The target was an Immunity protein 63 domain-containing protein from Listeria.

Target sequence: MRPLAFLKTSKLQEEITHEISKILNDYRDQIYFEKPLSGGKDGRYVFADDEGYHYIVCERGERMVNKLTDDLFDVKFWTIYPIVVSLSFEFASKYNLSAEEDPRVIAFPKQIEYLKEIHPNFAKRGEIEQDEILRNNPIH

Starting minibinder sequence: MSKALKELLEELKKLLRSVDIYDLFHSGIYFKRFKKRFEKIFEKIKKILKNGDVKNPEIKKIFKKIISLGEVSKNNLYKFYYALTQLVRFLSEE

In silico complex, binder last:
Amino acid sequence: MRPLAFLKTSKLQEEITHEISKILNDYRDQIYFEKPLSGGKDGRYVFADDEGYHYIVCERGERMVNKLTDDLFDVKFWTIYPIVVSLSFEFASKYNLSAEEDPRVIAFPKQIEYLKEIHPNFAKRGEIEQDEILRNNPIH
Amino acid sequence: MSKALKELLEELKKLLRSVDIYDLFHSGIYFKRFKKRFEKIFEKIKKILKNGDVKNPEIKKIFKKIISLGEVSKNNLYKFYYALTQLVRFLSEE
């Protein structure tokens, strides 16, 4: 028995764009909802095909990140999370932190707040990812 | 704003928009590529400061903070990202 067909790339784009709009009214789009072409632009590529959902980061013709999943939640999280990170550090940048202060003290809680505004399960996934980062690179 | 600062601003914007910090910890090739891009920007920051092209004292403080962080590593990556984000904000306001 085969799983149901994956969303088409156009529908994937609609859903991701809608979810981003819950936290950002006018984002500058560095996400290409298409398969990367040889010699294509640098950036993030998010698309669906018969294998599943793809998340690819291209830089100078090389795929620095190349992820595939059959889980719509995964590709949405991978696409949205870098935007949430950027917003959280823009928020943190308004504070005048000393060189001794770790900006994650402000930015990490703000990331969870943004993720909750989209969906509680994104916040739960964000907490897991932050816990792993902190285990490997603690705040002192 | 000087030509050097305008070029720096555009390079910083491109770097910050394209960076996937979440994946930098999981891909040594991606981290190595980011580090090389940053080293190029780091040398520009030192040169601009040395040439006296920065008049705004808040931007000078951010330049000096970036320089004091030294070589980028996973240990200080978030401090670099924070400082670069601040720098983009201040440069965009000039």

All structures and changes in binding described here were computed, not measured.

## Design 1: positions 14 and 17

The starting binder, the first incumbent, was altered by K14→F and R17→Y, and its predicted grip on the target was thereby loosened. Neither helix 1 position had made steady contact. F14 now grazed target Q30 and D42, and Y17 hydrogen-bonded to target E90. These added contacts did not explain the decline.

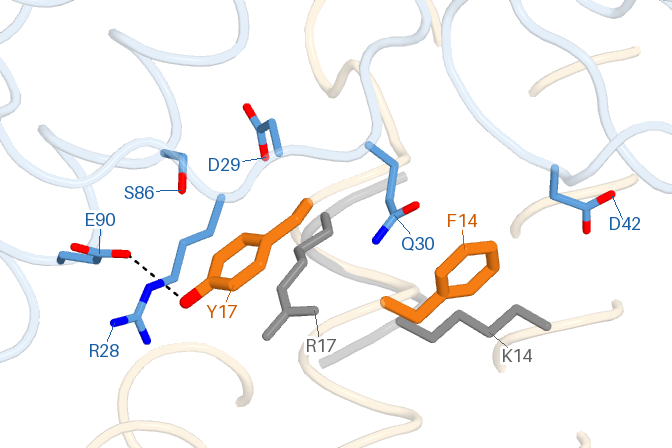
K14→F and R17→Y near target Q30, D42 and E90, with old side chains gray, new ones orange and target residues blue. Here and below, any dashes link polar atoms that lie close in one sampled model; the text goes by what most predictions agree on, which may be fewer bonds.

## Design 2: positions 30 and 89

The replacements Y30→P and R89→P greatly weakened the modelled interaction. Y30 had rested against target M64 and V65, and R89 had hydrogen-bonded to the backbone of target S93. The prolines kept none of these contacts and may also have disturbed helices 3 and 5.

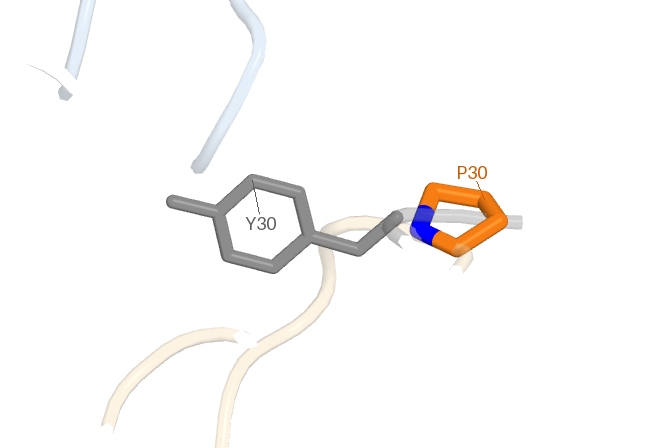
Y30→P, with the old binder overlaid on the new pose and no target residue near enough to draw.

## Design 3: positions 37 and 78

The predicted grip of the R37→Y, Y78→W variant neither tightened nor loosened, and the incumbent stayed. Position 37 lost its salt bridge to target E59. Tryptophan preserved the contacts of Y78 with target F89, R104, F108 and I133, suggesting room for a larger ring.

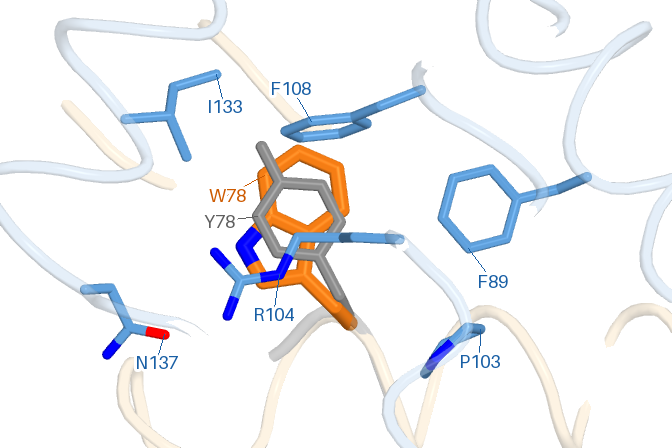
Y78→W among target F89, R104, F108 and I133.

## Design 4: positions 20 and 22

With D20→L and Y22→I, the binder's computed grip was kept as it was, and neither was adopted. Hydrogen bonds from D20 to target Y55 and from Y22 to target E129 disappeared. New nonpolar contacts, from L20 to target R44 and V57 and from I22 to target V85, may have compensated, as may a bond from binder H26 to target E129.

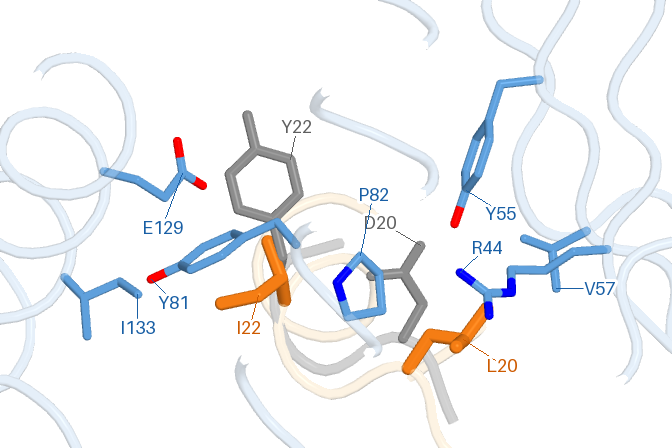
D20→L and Y22→I with target R44, Y55, V57, Y81, P82 and E129.

## Design 5: positions 18 and 86

Together, S18→G and Q86→D weakened the predicted interaction. Position 18 made no steady contact either way, although glycine can destabilize a helix. The shorter D86 touched target S93 but lost the hydrogen bond to the backbone of target Y95. Binder Y82 also lost its bond there, gaining others to target A92 and N96.

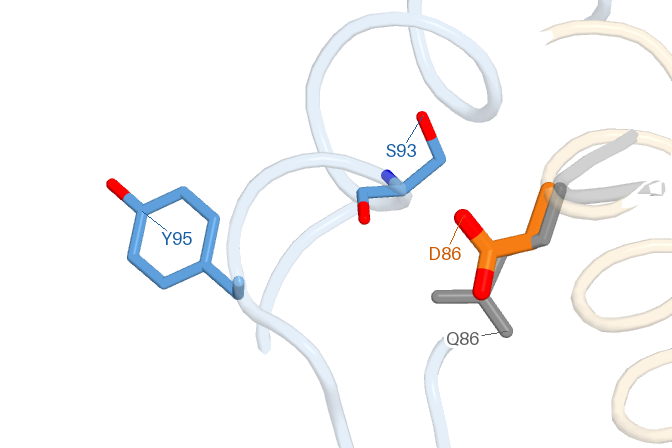
Q86→D beside target S93 and Y95.

## Design 6: positions 22 and 82

The modelled grip of the Y22→H, Y82→W variant loosened sharply. H22 still met target Y81 but no longer E129. W82 lost contact with target F89, A92 and S93, and bonded to the target backbone at E101 instead of Y95 and L97. The indole may have been too bulky for this site.

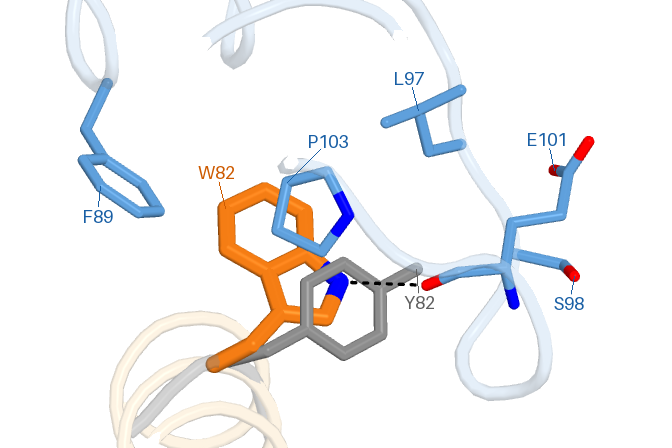
Y82→W with target F89, L97, E101 and P103, the old binder overlaid on the new pose.

## Design 7: positions 30 and 37

The binder received Y30→K and R37→M, and its predicted hold was greatly loosened. K30 kept contact with target M64 but not V65, and M37 lost the salt bridge to target E59. Since that bridge had been dispensable in design 3, the missing ring at 30 seemed the likelier cause.

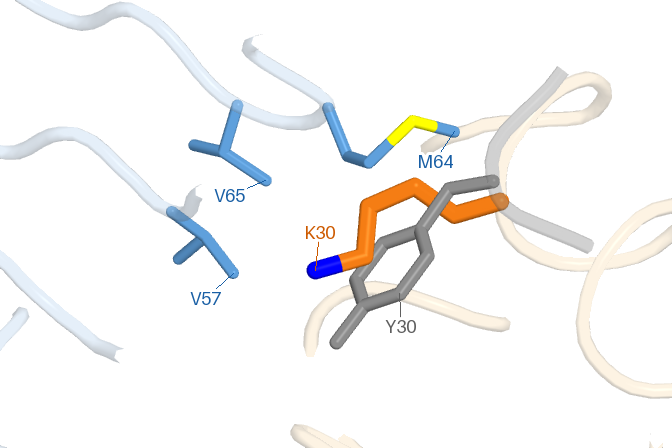
Y30→K beside target V57, M64 and V65.

## Design 8: positions 17 and 82

The pair R17→T and Y82→H left the computed interaction about the same and was not kept. T17 only brushed target Q30. H82 retained most of the tyrosine's neighbours and hydrogen-bonded to the target backbone at A92 and Y95, suggesting that a smaller polar residue could serve here.

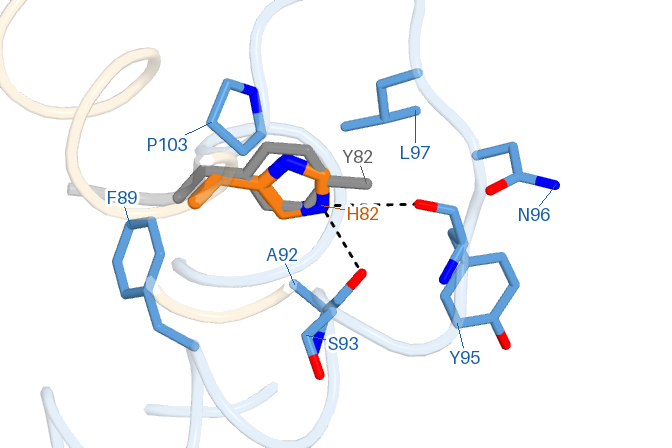
Y82→H among target F89, A92, Y95, L97 and P103.

## Design 9: positions 78 and 89

The expected grip of the Y78→W, R89→S variant was essentially unchanged, so the incumbent remained. W78 again reproduced the tyrosine's contacts. S89 gave up the hydrogen bond to the backbone of target S93, which appeared dispensable in this combination.

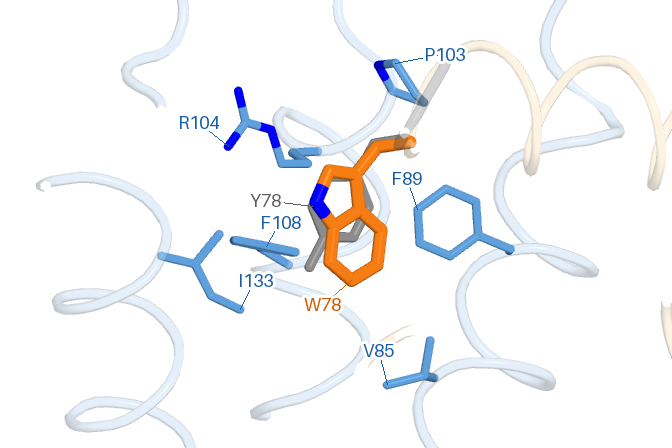
Y78→W with target V85, F89, R104, F108 and I133.

## Design 10: positions 30 and 82

The binder was altered by Y30→F and Y82→L, which loosened its predicted grip. F30 still lay against target M64 and V65. L82 kept the tyrosine's packing partners, but its side chain could not hydrogen-bond to the target backbone at Y95 and L97. That loss was a plausible cause, although F30 could not be excluded.

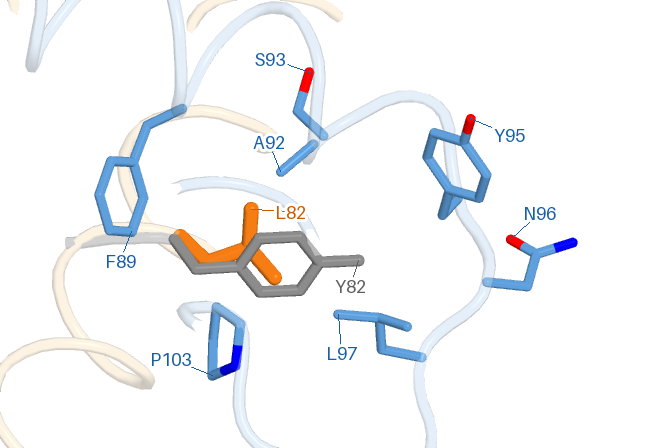
Y82→L among target F89, A92, S93, Y95, L97 and P103.

## Design 11: positions 17 and 30

The effect of R17→K and Y30→L was to weaken the modelled interaction. K17 gained contact with target Q30, while L30 held target M64 but lost V65, and binder R33 no longer lay against target E59. Leucine probably covered this hydrophobic patch less well than tyrosine.

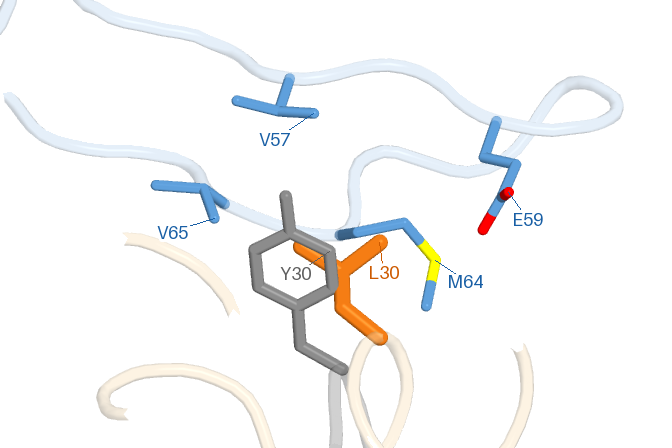
Y30→L near target V57, E59, M64 and V65.

## Design 12: positions 74 and 78

The predicted grip of the K74→Y, Y78→T variant loosened substantially. Loop position 74 only skimmed target N137 before and after. T78 still touched target F89 and R104 but no longer F108 or I133, so the small side chain probably left this largely hydrophobic site underfilled.

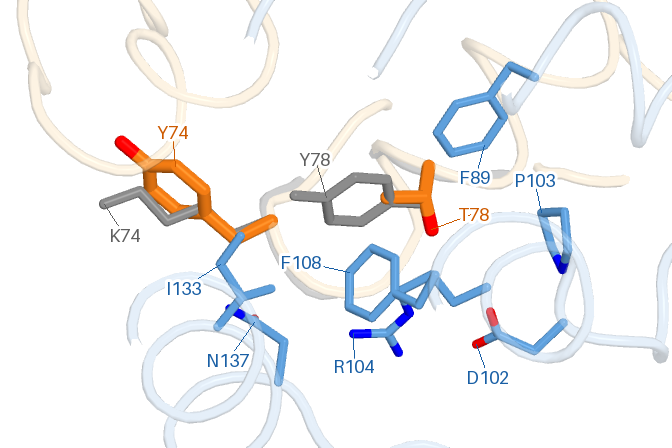
K74→Y and Y78→T with target F89, R104, F108, I133 and N137.

## Design 13: positions 33 and 37

Helix 3 was altered by R33→P and R37→K, and the computed grip was thereby loosened. K37 preserved the salt bridge to target E59. P33 lost the arginine's bridge to target E62 and its contacts with target E59 and M64, and may have strained the helix.

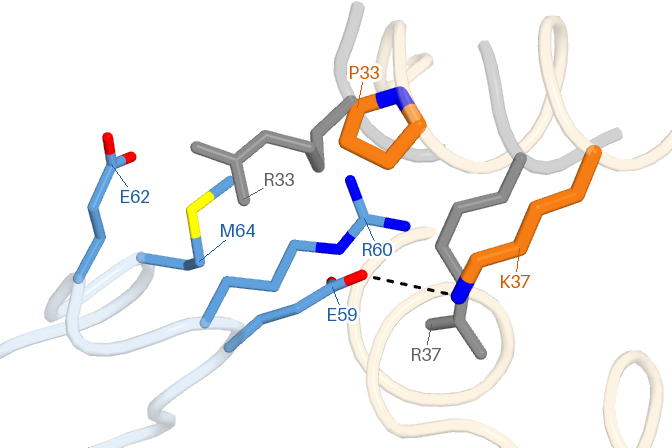
R33→P and R37→K with target E59, R60, E62 and M64.

## Design 14: positions 78 and 82

The replacements Y78→F and Y82→Q strengthened the predicted interaction, and this design became the incumbent. F78 kept the tyrosine's contacts without a hydroxyl. Q82 retained the packing of Y82 while bonding to the target backbone at A92 and Y95 rather than Y95 and L97. Binder L69 and K79 also engaged target A99, and binder T85 met target S93.

A flexible amide may have suited this exposed backbone. However, H82 had made similar bonds without a gain, and neither replacement was tested alone.

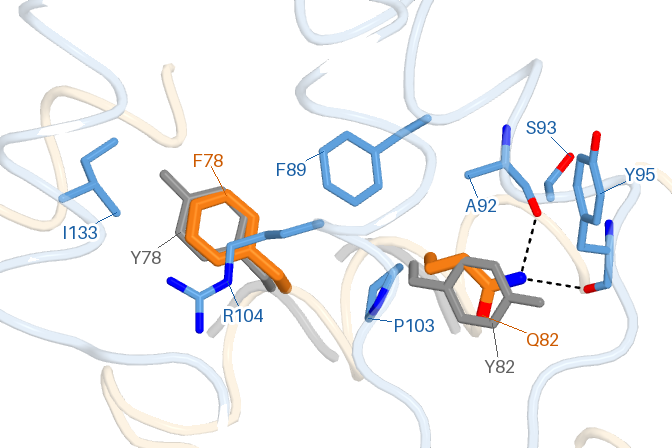
Y78→F and Y82→Q with target F89, A92, S93, Y95, R104 and I133.

## Design 15: positions 86 and 89

The modelled grip of the Q86→L, R89→E variant loosened relative to the new incumbent. There, Q86 had bonded to the target backbone at S93 and Y95, which leucine's side chain could not do. E89 still bonded to target S93, but lost the arginine's backbone bond there and its contact with target K94. Binder Q82 also lost its bond to target A92.

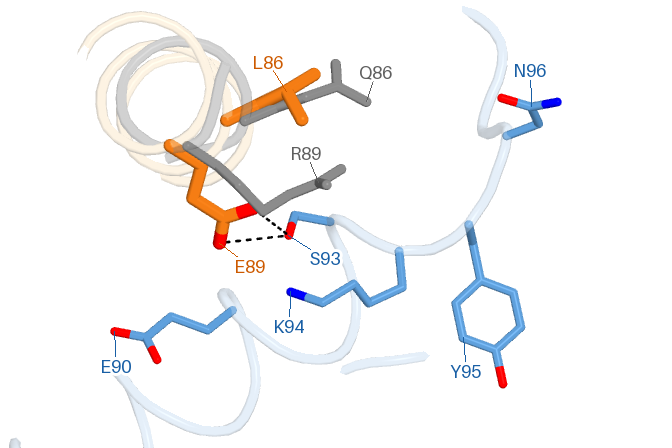
Q86→L and R89→E near target S93, K94 and Y95.

## Design 16: positions 79 and 86

Helix 5 received K79→Y and Q86→W, and the predicted hold was loosened. Y79 lay along target E101, D102 and P103 but lost the lysine's backbone bond to target A99. W86 kept the backbone bond to target S93 but not Y95. Added aromatic surface apparently did not make up for these polar contacts.

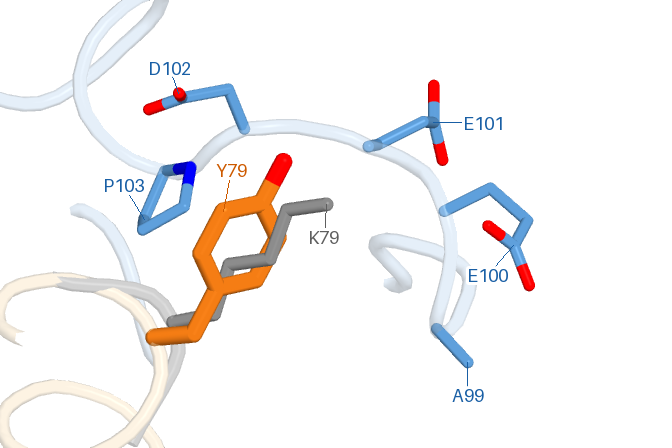
K79→Y beside target A99, E101, D102 and P103.

## Design 17: positions 33 and 37

Together, R33→Y and R37→Y weakened the computed interaction. Y33 still rested on target E59 and M64, and Y37 hydrogen-bonded to target R60, but the salt bridges to target E59 and E62 were gone. This acidic patch seemed to favor some positive charge opposite it.

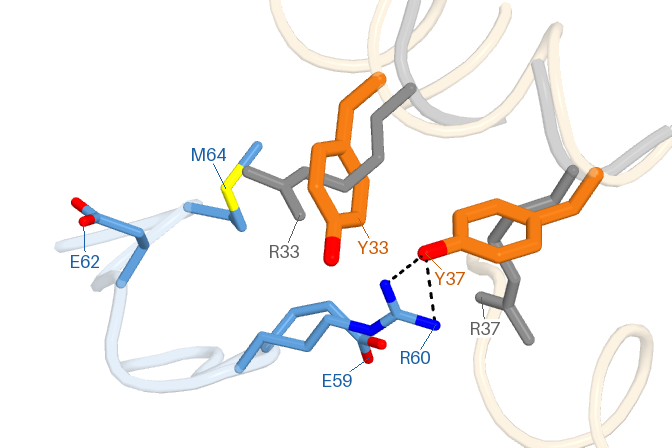
R33→Y and R37→Y with target E59, R60, E62 and M64.

## Design 18: positions 20 and 89

The expected grip of the D20→H, R89→I variant loosened. H20 hydrogen-bonded to target R44 instead of Y55, while I89 lost the arginine's bonds and merely grazed target S93. Binder Q82 also lost its backbone bonds to target A92 and Y95, so part of the cost may have been indirect.

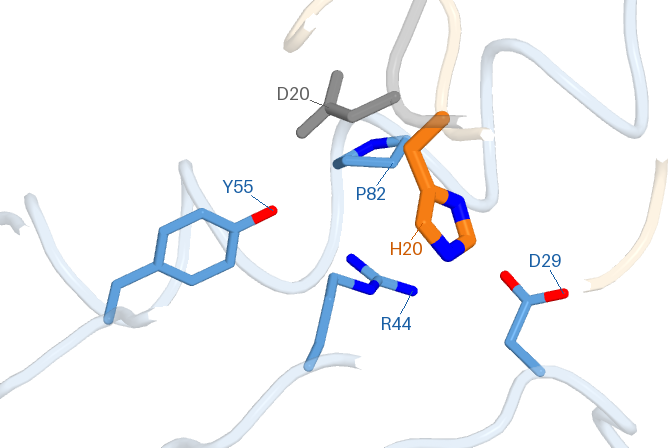
D20→H near target R44, Y55 and P82.

## Design 19: positions 29 and 81

The binder was altered by I29→K and Y81→I. Its predicted grip was thereby tightened, and both were kept. Whereas I29 had scarcely reached target M64, K29 lay against target E62 and M64 and formed a salt bridge with E62. I81 preserved the tyrosine's contact with target F89. The new charge pair was the more visible explanation, though its effect was not isolated.

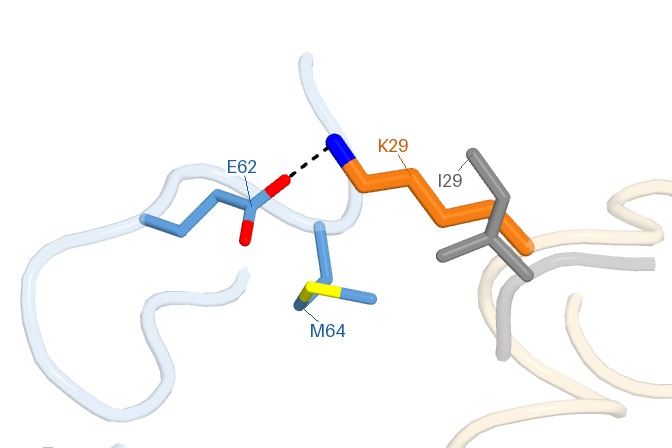
I29→K beside target E62 and M64.

## Final design

Design 19 was the best overall. It carried I29→K, Y78→F, Y81→I and Y82→Q, and was predicted to bind far better than the start, with a confidently modelled interface.

Final sequence: MSKALKELLEELKKLLRSVDIYDLFHSGKYFKRFKKRFEKIFEKIKKILKNGDVKNPEIKKIFKKIISLGEVSKNNLFKFIQALTQLVRFLSEE

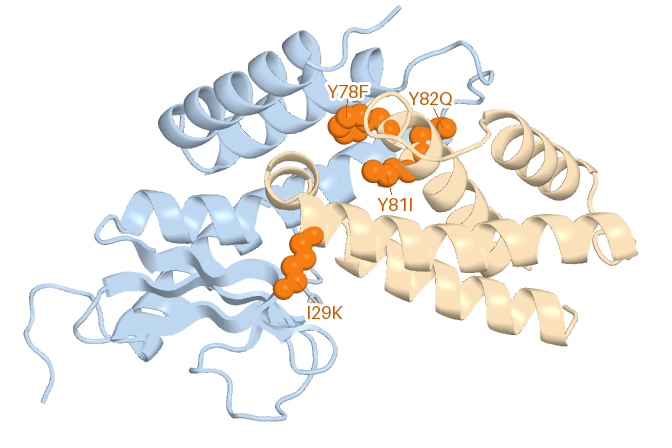
The final complex, with the target pale blue, the binder pale orange and side chains that differ from the start as orange spheres.

## What the predictions favored

Replacements came in pairs, so preferences at single positions remained inferences. On binder helix 5, the predictions favored an aromatic ring at 78 against target F89, R104, F108 and I133, whereas isoleucine sufficed at 81. At 82 they favored a side chain, such as glutamine, that both packed closely and hydrogen-bonded to the target backbone around A92 and Y95. Binder K79, Q86 and R89 extended this backbone bonding, although serine was tolerated at 89.

On helix 3, they favored tyrosine at 30 over target M64 and V65, with positive side chains at 29, 33 and, less critically, 37 facing target E59 and E62. Binder positions 20 and 22 accepted aliphatic residues together, without gain.

The changes to avoid, judging by designs with weaker predicted binding, were prolines in interface helices, a small residue at 78, tryptophan or leucine at 82, replacement of Y30 or Q86, and loss of positive charge at both 33 and 37.